Minibinder variants against a hydrogen peroxide-inducible protein activator

The target is the hydrogen peroxide-inducible protein activator from Lactobacillaceae, possibly a single domain of it.

Target sequence: MNLKQLQYFLAVAEEGQMTAAAKRLHVAQPPLSYQIKQLELELGVTLFNRLPQGVTVTEAGKLLVGYAQQLTQLSATAENKVRALAHGVTGTINLGTVSSSAGVMPNTALLKWLGQHPDVQLAITEGNTYELLDDLHKRLLDVAVLRTRSTRNI

Starting binder: SDEEEQRERIASLIEALIAEFEFEPGDDPIYIVFAKPLSEELVEALRARAAERDLALVAEAPPGELPRTPIAPASEEPEILQ

Co-folded model of the target and the binder:
């Protein structure tokens, strides 16, 4: 099992279709399908149900999604830290924001902070509250700025 | 540690943003949610800054507020977010 196989596995799981995952990954479908098959053979389990309209994850596939997300994130973290030593970048902050909070984000303060921290890369992802909370849980984000009512009917 | 340095960086960024958020009295609150808990020292500092601005701060994603909460249609959940 290797990180390329896990990245391919996650793309297929997220897209629900081999063709869409291959397109996202900028690869042809046959090599993608081959790597998924090799991963399944190595683990001795099926990870996807093949359906006429695409694929869904099996029970074993659902278990692998969580670990694959953690492993690929840890690999990215290690690469960023190694590059930081070589190029003076000491860290990346993954910030999520909803569209409504984007309108209240203090862009001037953000740019000033970045100017004071030239060794930091900032990656901003925009999404809805559900997507951002899910990304926080999966540790794809470090912090999210959300906007919601203080009193909820939920 | 590298993890602690990252937490301090994140806290520093958020402190700078808290001071300058552009919203008016009566606007829906801004929630800041961290993937991992900050140290008590950092949380107290950020809460003090947020209190000066009447901002709501969630120092970490509390159990039960992640996607397990029933979600209204996207236009309603949380009612105001877009």
């Amino acid at each position: 099992m290797n990180l390329k196989q896990l990245q391919y596995f996650l793309a297929v799981a997220e897209e629900g279709q081999m063709t869409a995952a291959a397109k996202r990954l900028h690869v042809a479908q046959p090599p993608l399908s081959y790597q998924i098959k090799q991963l399944e053979l190595e683990l001795g389990v099926t990870l996807f149900n093949r359906l006429p309209q695409g694929v869904t994850v099996t029970e074993a596939g659902k278990l692998l999604v969580g670990y694959a997300q953690q492993l690929t994130q840890l690999s990215a973290t290690a690469e960023n830290k190694v590059r930081a030593l070589a190029h003076g970048v000491t860290g990346t902050i993954n910030l999520g924001t909803v569209s409504s909070s984007a309108g209240v984000m203090p862009n001037t303060a953000l740019l000033k902070w970045l100017g004071q921290h030239p060794d930091v890369q900032l990656a901003i992802t925009e999404g809805n509250t559900y997507e951002l909370l899910d990304d926080l849980h999966k540790r794809l984000l470090d912090v999210a700025v959300l906007r919601t009512r203080s009193t909820r009917n939920i | 540690s590298d993890e602690e340095e990252q937490r301090e960086r994140i806290a520093s960024l958020i402190e700078a943003l808290i001071a300058e958020f552009e919203f008016e009295p009566g606007d829906d609150p801004i929630y800041i949610v961290f993937a991992k808990p900050l140290s008590e020292e950092l949380v107290e500092a950020l809460r003090a800054r947020a209190a000066e601005r009447d901002l709501a701060l969630v120092a970490e994603a509390p159990p039960g507020e992640l996607p397990r909460t029933p979600i209204a249609p996207a236009s309603e959940e949380p009612e105001i977010l877009q």

All structures and binding effects described here are computed, not measured.

The first variant makes R9Y and F23Y in the starting binder, the initial reference. Binder Arg9, in the first helix, hydrogen-bonds to target Thr90, while loop residue Phe23 grazes target Val104. After these edits, the binder is predicted to show a large loss in affinity. No reliable pose emerges, so neither edit can be singled out.

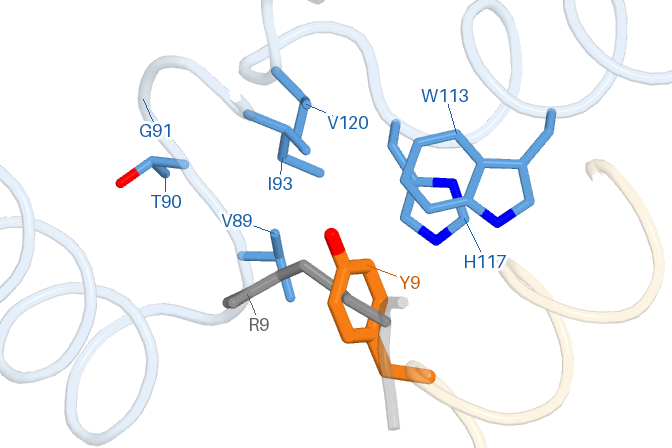
R9Y near target Thr90, Trp113 and Val120, with the old side chain gray, the new one orange and target residues blue. Here and below, any dashes link polar atoms that lie close in one sampled model; the text follows the consensus of the predictions, so the two can differ.

Next come A35I and E79D. Binder Ala35, in a loop, rests on target Leu136 and Asp142, and Glu79 has no lasting contact. These edits are predicted to leave binding about as it is. Ile35 keeps Leu136 and reaches target Arg139 but loses the backbone bond to Asp142, perhaps an even trade. The reference stands.

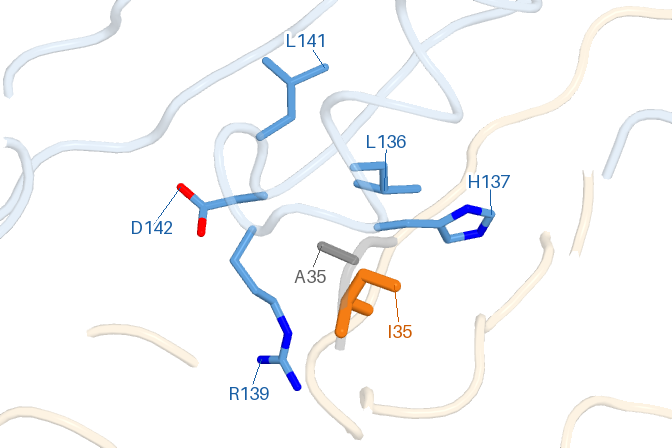
A35I with target Leu136, Arg139 and Asp142.

E15A changes a binder helix residue with no steady contact, and F21L changes a loop residue lying against target Val104, Met105, Pro106 and Val145. The pair is expected to strengthen the complex, and becomes the reference. Leu21 only brushes Val104, but the binder shifts and its Leu13 gains target Leu110 and Leu122. The smaller side chain may let the helix settle, or alanine may stabilize it.

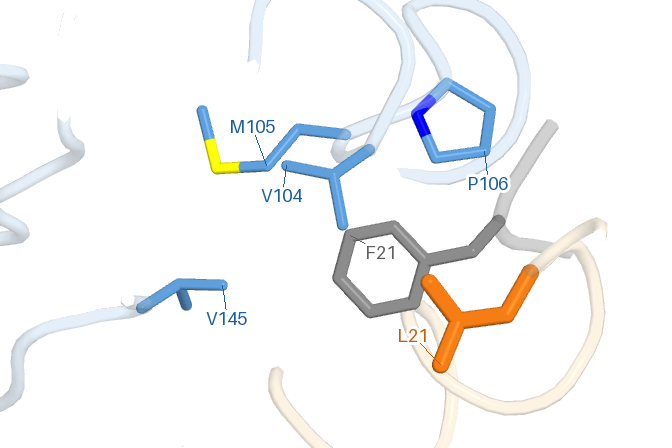
F21L with target Val104, Met105, Pro106 and Val145.

L13M alters a binder helix residue nestled among target Ile93, Leu110, Trp113 and Leu122. It comes with V33L, where the binder's first strand touches target Leu136 and pairs with Ala144. Judged against the reference, this variant's predicted hold is much looser. Leu33 keeps its contacts and adds target Leu146, but Met13 moves toward target His117 and Val120, and binder Ile10 loses Ile93. The longer side chains may displace the helix.

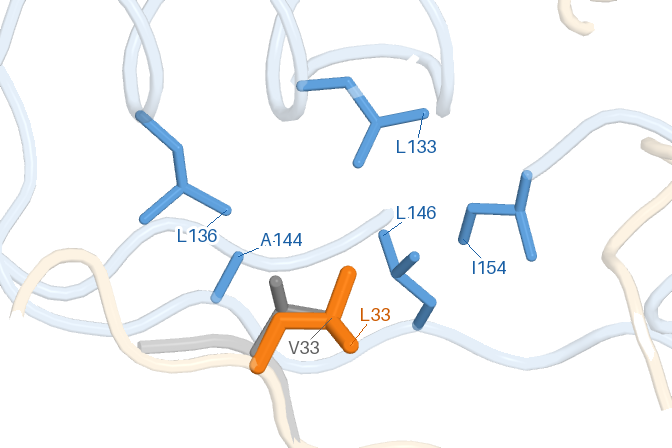
V33L with target Leu136, Ala144 and Leu146.

E5Q affects a binder helix residue without a steady partner, and I30V shortens a strand residue resting on target Arg147. Against the reference, the pair likely loses on binding by a wide margin. Val30 still touches Arg147, but binder Leu13 slips off target Leu110 and Leu122. The contacts at the edited positions do not explain the loss.

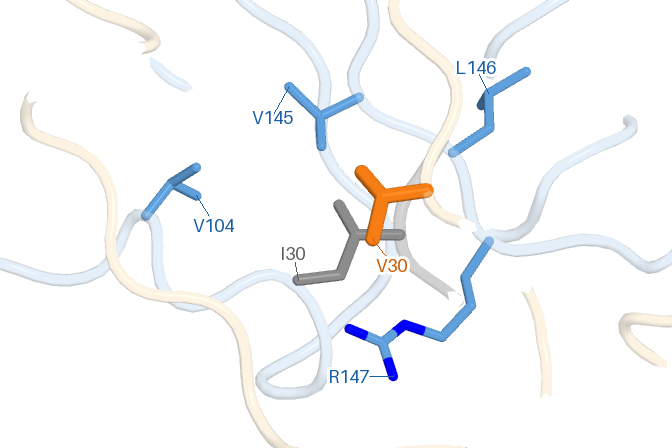
I30V with target Val104 and Arg147.

S12T and L13P fall together in the binder's first helix, where Ser12 hydrogen-bonds to target Trp113 and Leu13 fills the hydrophobic patch beside it. After these edits, modelled affinity drops sharply. Thr12 has no steady contact, and Pro13 touches target Val89 and Trp113, away from the rest of the patch. Proline lacks a backbone NH and probably distorts the helix.

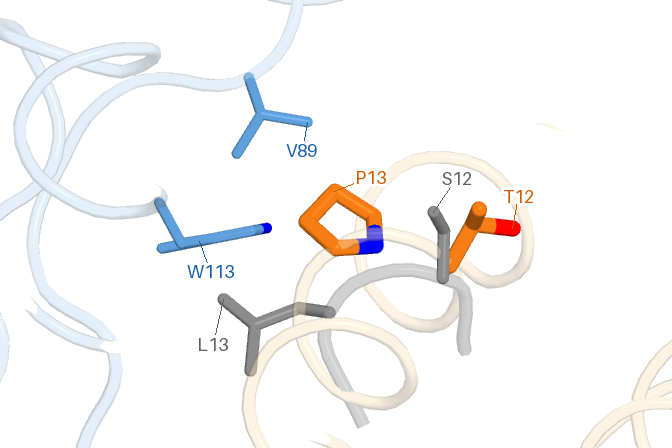
S12T and L13P with target Val89 and Trp113, the old binder overlaid on the new pose.

Farther along that helix are L17P and E20Q. Binder Leu17 skims target Val104, Met105 and Val145, while Glu20 contacts target Thr108 and hydrogen-bonds to the Ala109 backbone. These edits are predicted to weaken binding greatly. No dependable pose is found, and a helix-breaking proline is the likelier cause.

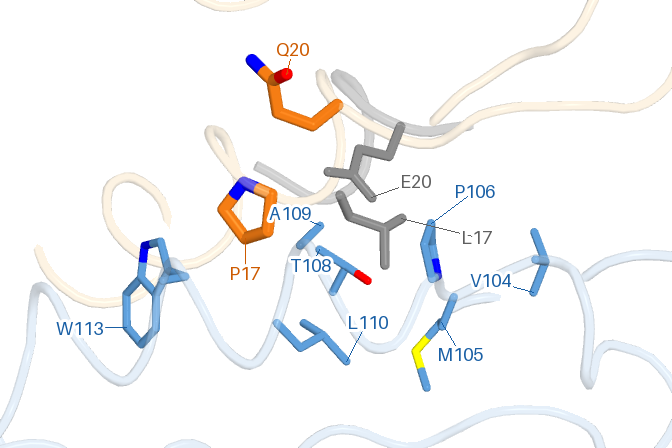
L17P and E20Q overlaid on the earlier pose, with target Val104, Met105, Thr108 and Ala109.

S12N and E20D revisit the binder's hydrogen bonds to target Trp113 and Ala109, respectively. The pair is expected to leave the complex about as stable, and is not kept. Asn12 leans on Trp113 without a hydrogen bond, while Asp20 bonds to the backbone of target Thr108 and Ala109. Both positions seem to tolerate these polar replacements.

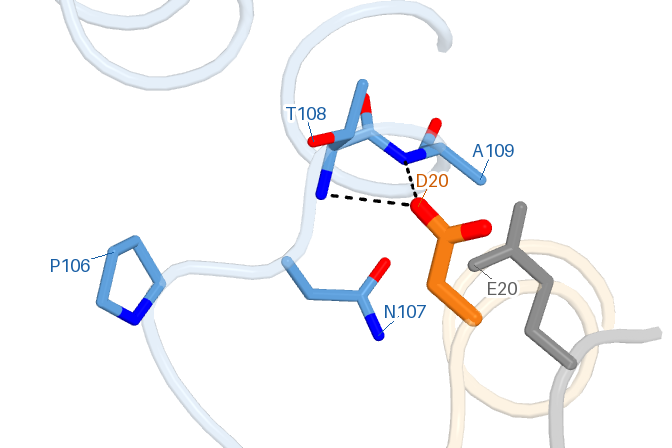
E20D with target Thr108 and Ala109.

D27E lengthens a binder loop residue that forms a salt bridge with target Arg147, and I32R replaces a strand residue just touching target Val143 and Ala144. This variant's computed hold is far looser than the reference's. It has no trustworthy pose. A charge beside the hydrophobic target strand may be costly, though the edits are not separated.

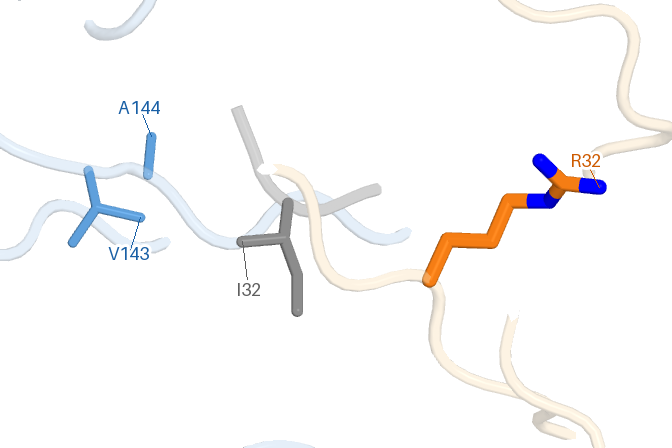
I32R overlaid on the earlier pose, with target Val143 and Ala144.

E5A is paired with E22N. Binder Glu5 has no steady contact, and loop residue Glu22 grazes target Arg147. Against the reference, the pair likely ties on binding and is set aside. Asn22 bonds to Arg147 through its backbone, and binder Leu17 takes over target Leu110 from Leu13, which may balance out.

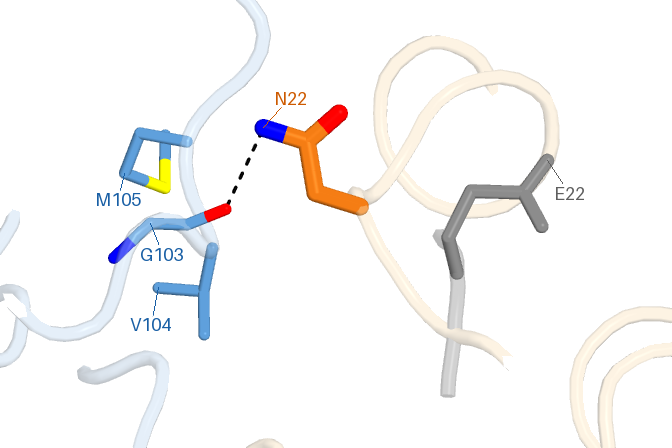
E22N with target Gly103, Val104 and Met105, the old binder overlaid on the new pose.

L17M changes the binder helix residue skimming target Val104, Met105 and Val145, and L66T changes a loop residue resting on target Leu136. After these edits, the binder is predicted to lose much of its affinity. Met17 reaches target Ile93, Trp113 and Leu122, while binder Ile10 leaves Ile93 and Thr66 has no steady contact. The helix appears to slide out of register.

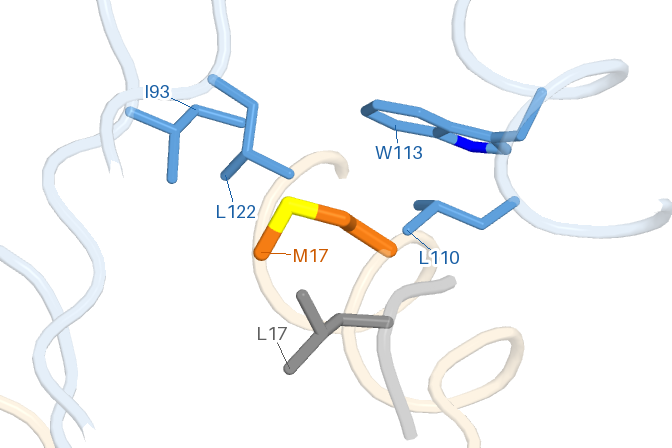
L17M with target Ile93, Leu110, Trp113 and Leu122, the old binder overlaid on the new pose.

F34L and V58I lie in the binder's first and second strands. Phe34 sits against target Val143, and Val58 has no lasting contact. Together they are predicted to strengthen binding, and this variant becomes the reference. Leu34 keeps Val143, and the longer Ile58 reaches target Ile154. As the pose shifts, binder Glu20 gains a salt bridge to target Lys112 and Glu22 a backbone bond to target Met105. These gains probably outweigh binder Leu13 leaving Leu110 and Leu122.

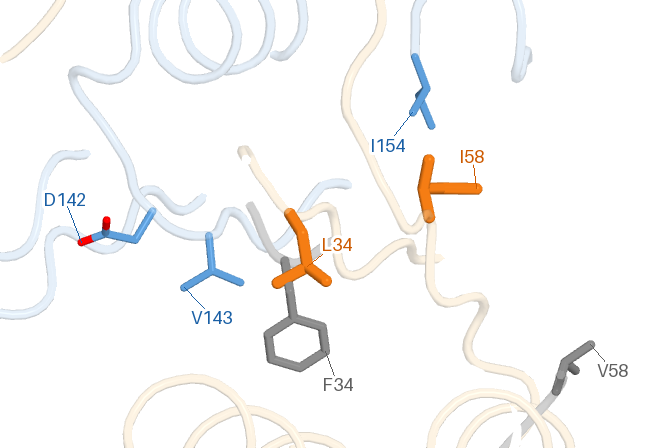
F34L and V58I with target Asp142, Val143 and Ile154.

L21K and L66K put lysines in binder loops. Leu21 now lies on target Val104 and Pro106, and Leu66 brushes target Asp134. The pair is expected to weaken the complex severely. Neither lysine finds a steady partner, and the links to target Lys112, Met105 and Gly103 disappear. A charged side chain probably suits the nonpolar Val104 and Pro106 surface poorly.

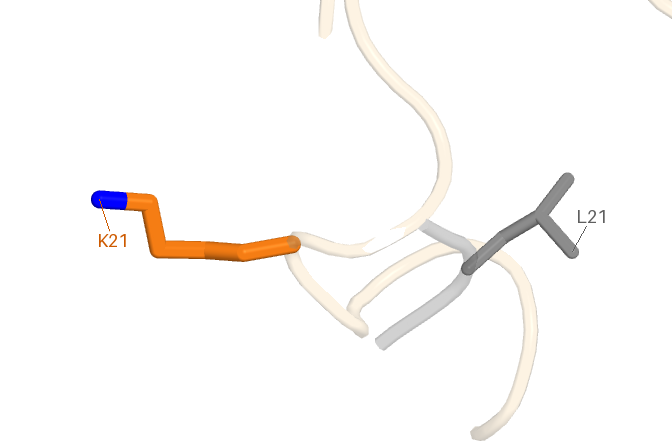
L21K, with the old binder overlaid on the new pose and no target residue near enough to draw.

L34Y and A61T alter the binder's strand contact with target Val143 and a loop contact with target Leu136, respectively. Judged against the reference, the predicted hold is neither firmer nor looser, and the edits are dropped. Tyr34 only skims target Asp142 and Val143, and Thr61 grazes target Ile154. New packing by binder Ile14 and Leu17 may compensate.

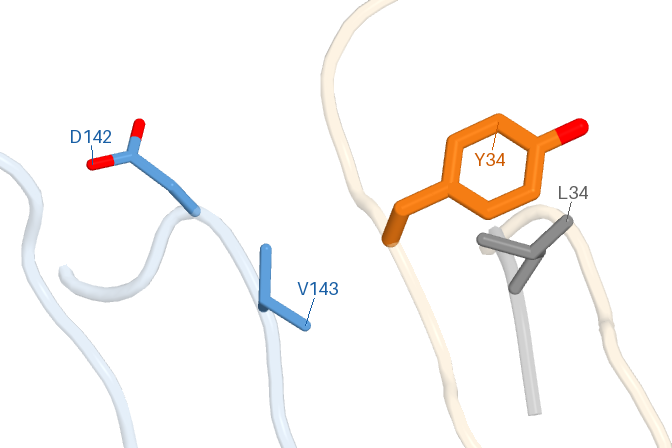
L34Y with target Asp142 and Val143.

R9Y returns, this time with L34V. Binder Arg9 hydrogen-bonds to target Thr90 and touches Val120, while Leu34 rests on target Val143. Against the reference, the pair likely loses on binding. Val34 retains Val143, but Tyr9 leaves Thr90 for target Trp113, His117, Asp119 and Val120, and the links to target Lys112, Met105 and Gly103 go. Both Tyr9 variants fare worse, which suggests, without isolating it, that arginine fits better.

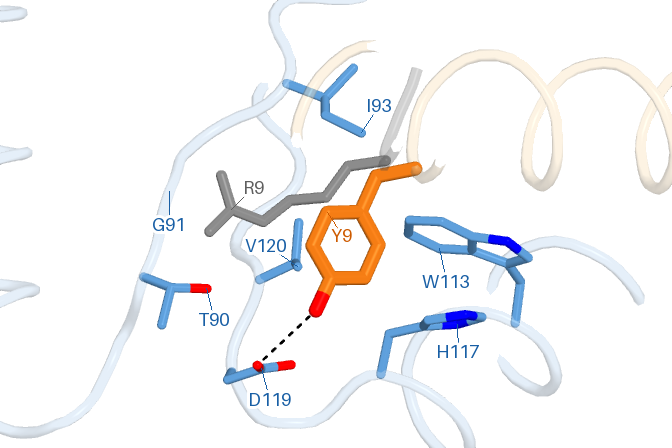
R9Y with target Thr90, Trp113, His117, Asp119 and Val120.

I14V trims a binder helix residue grazing target Val143, and A59P replaces a loop residue with no steady contact. After these edits, the binder is predicted to gain affinity over the reference, and both are kept. Their own contacts are unchanged, though binder Ser12 now packs against target Trp113. Proline may stiffen the loop, but the contacts explain little.

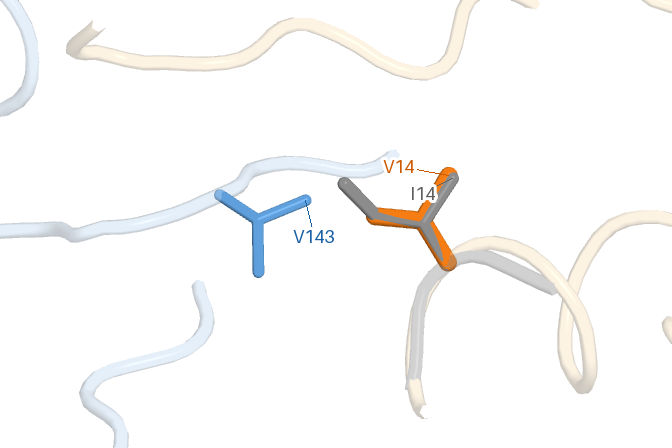
I14V with target Val143.

This variant is the best overall. It carries I14V, E15A, F21L, F34L, V58I and A59P, has a confidently modelled interface, and is predicted to bind far better than the starting binder.

Final binder: SDEEEQRERIASLVAALIAELEFEPGDDPIYIVLAKPLSEELVEALRARAAERDLALIPEAPPGELPRTPIAPASEEPEILQ

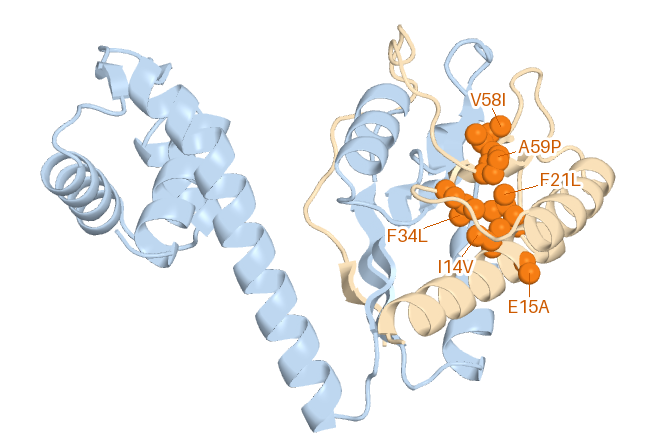
The final complex, with the target pale blue, the binder pale orange and side chains that differ from the start as orange spheres.

The predictions favor a binder that lays a helix across target Ile93, Leu110 and Trp113 and pairs a strand with the target backbone from Asp142 to Thr148. On the helix, they favor branched hydrophobic side chains at binder positions 10, 13 and 17, arginine at 9, a small polar residue at 12 and an acidic one at 20, where glutamate reaches target Lys112. Elsewhere in the binder, they favor leucine at 21 against target Val104 and Pro106, aliphatic strand residues at 30 and 32 to 34, and isoleucine at 58 against target Ile154.

They disfavor variants with proline or methionine at binder position 13 or 17, tyrosine at 9, a positive charge at 21 or 32, or a polar replacement for Leu66. Even the modest I30V and V33L appear in variants with large predicted losses. Every edit comes paired with another, so these single-position preferences remain inferences.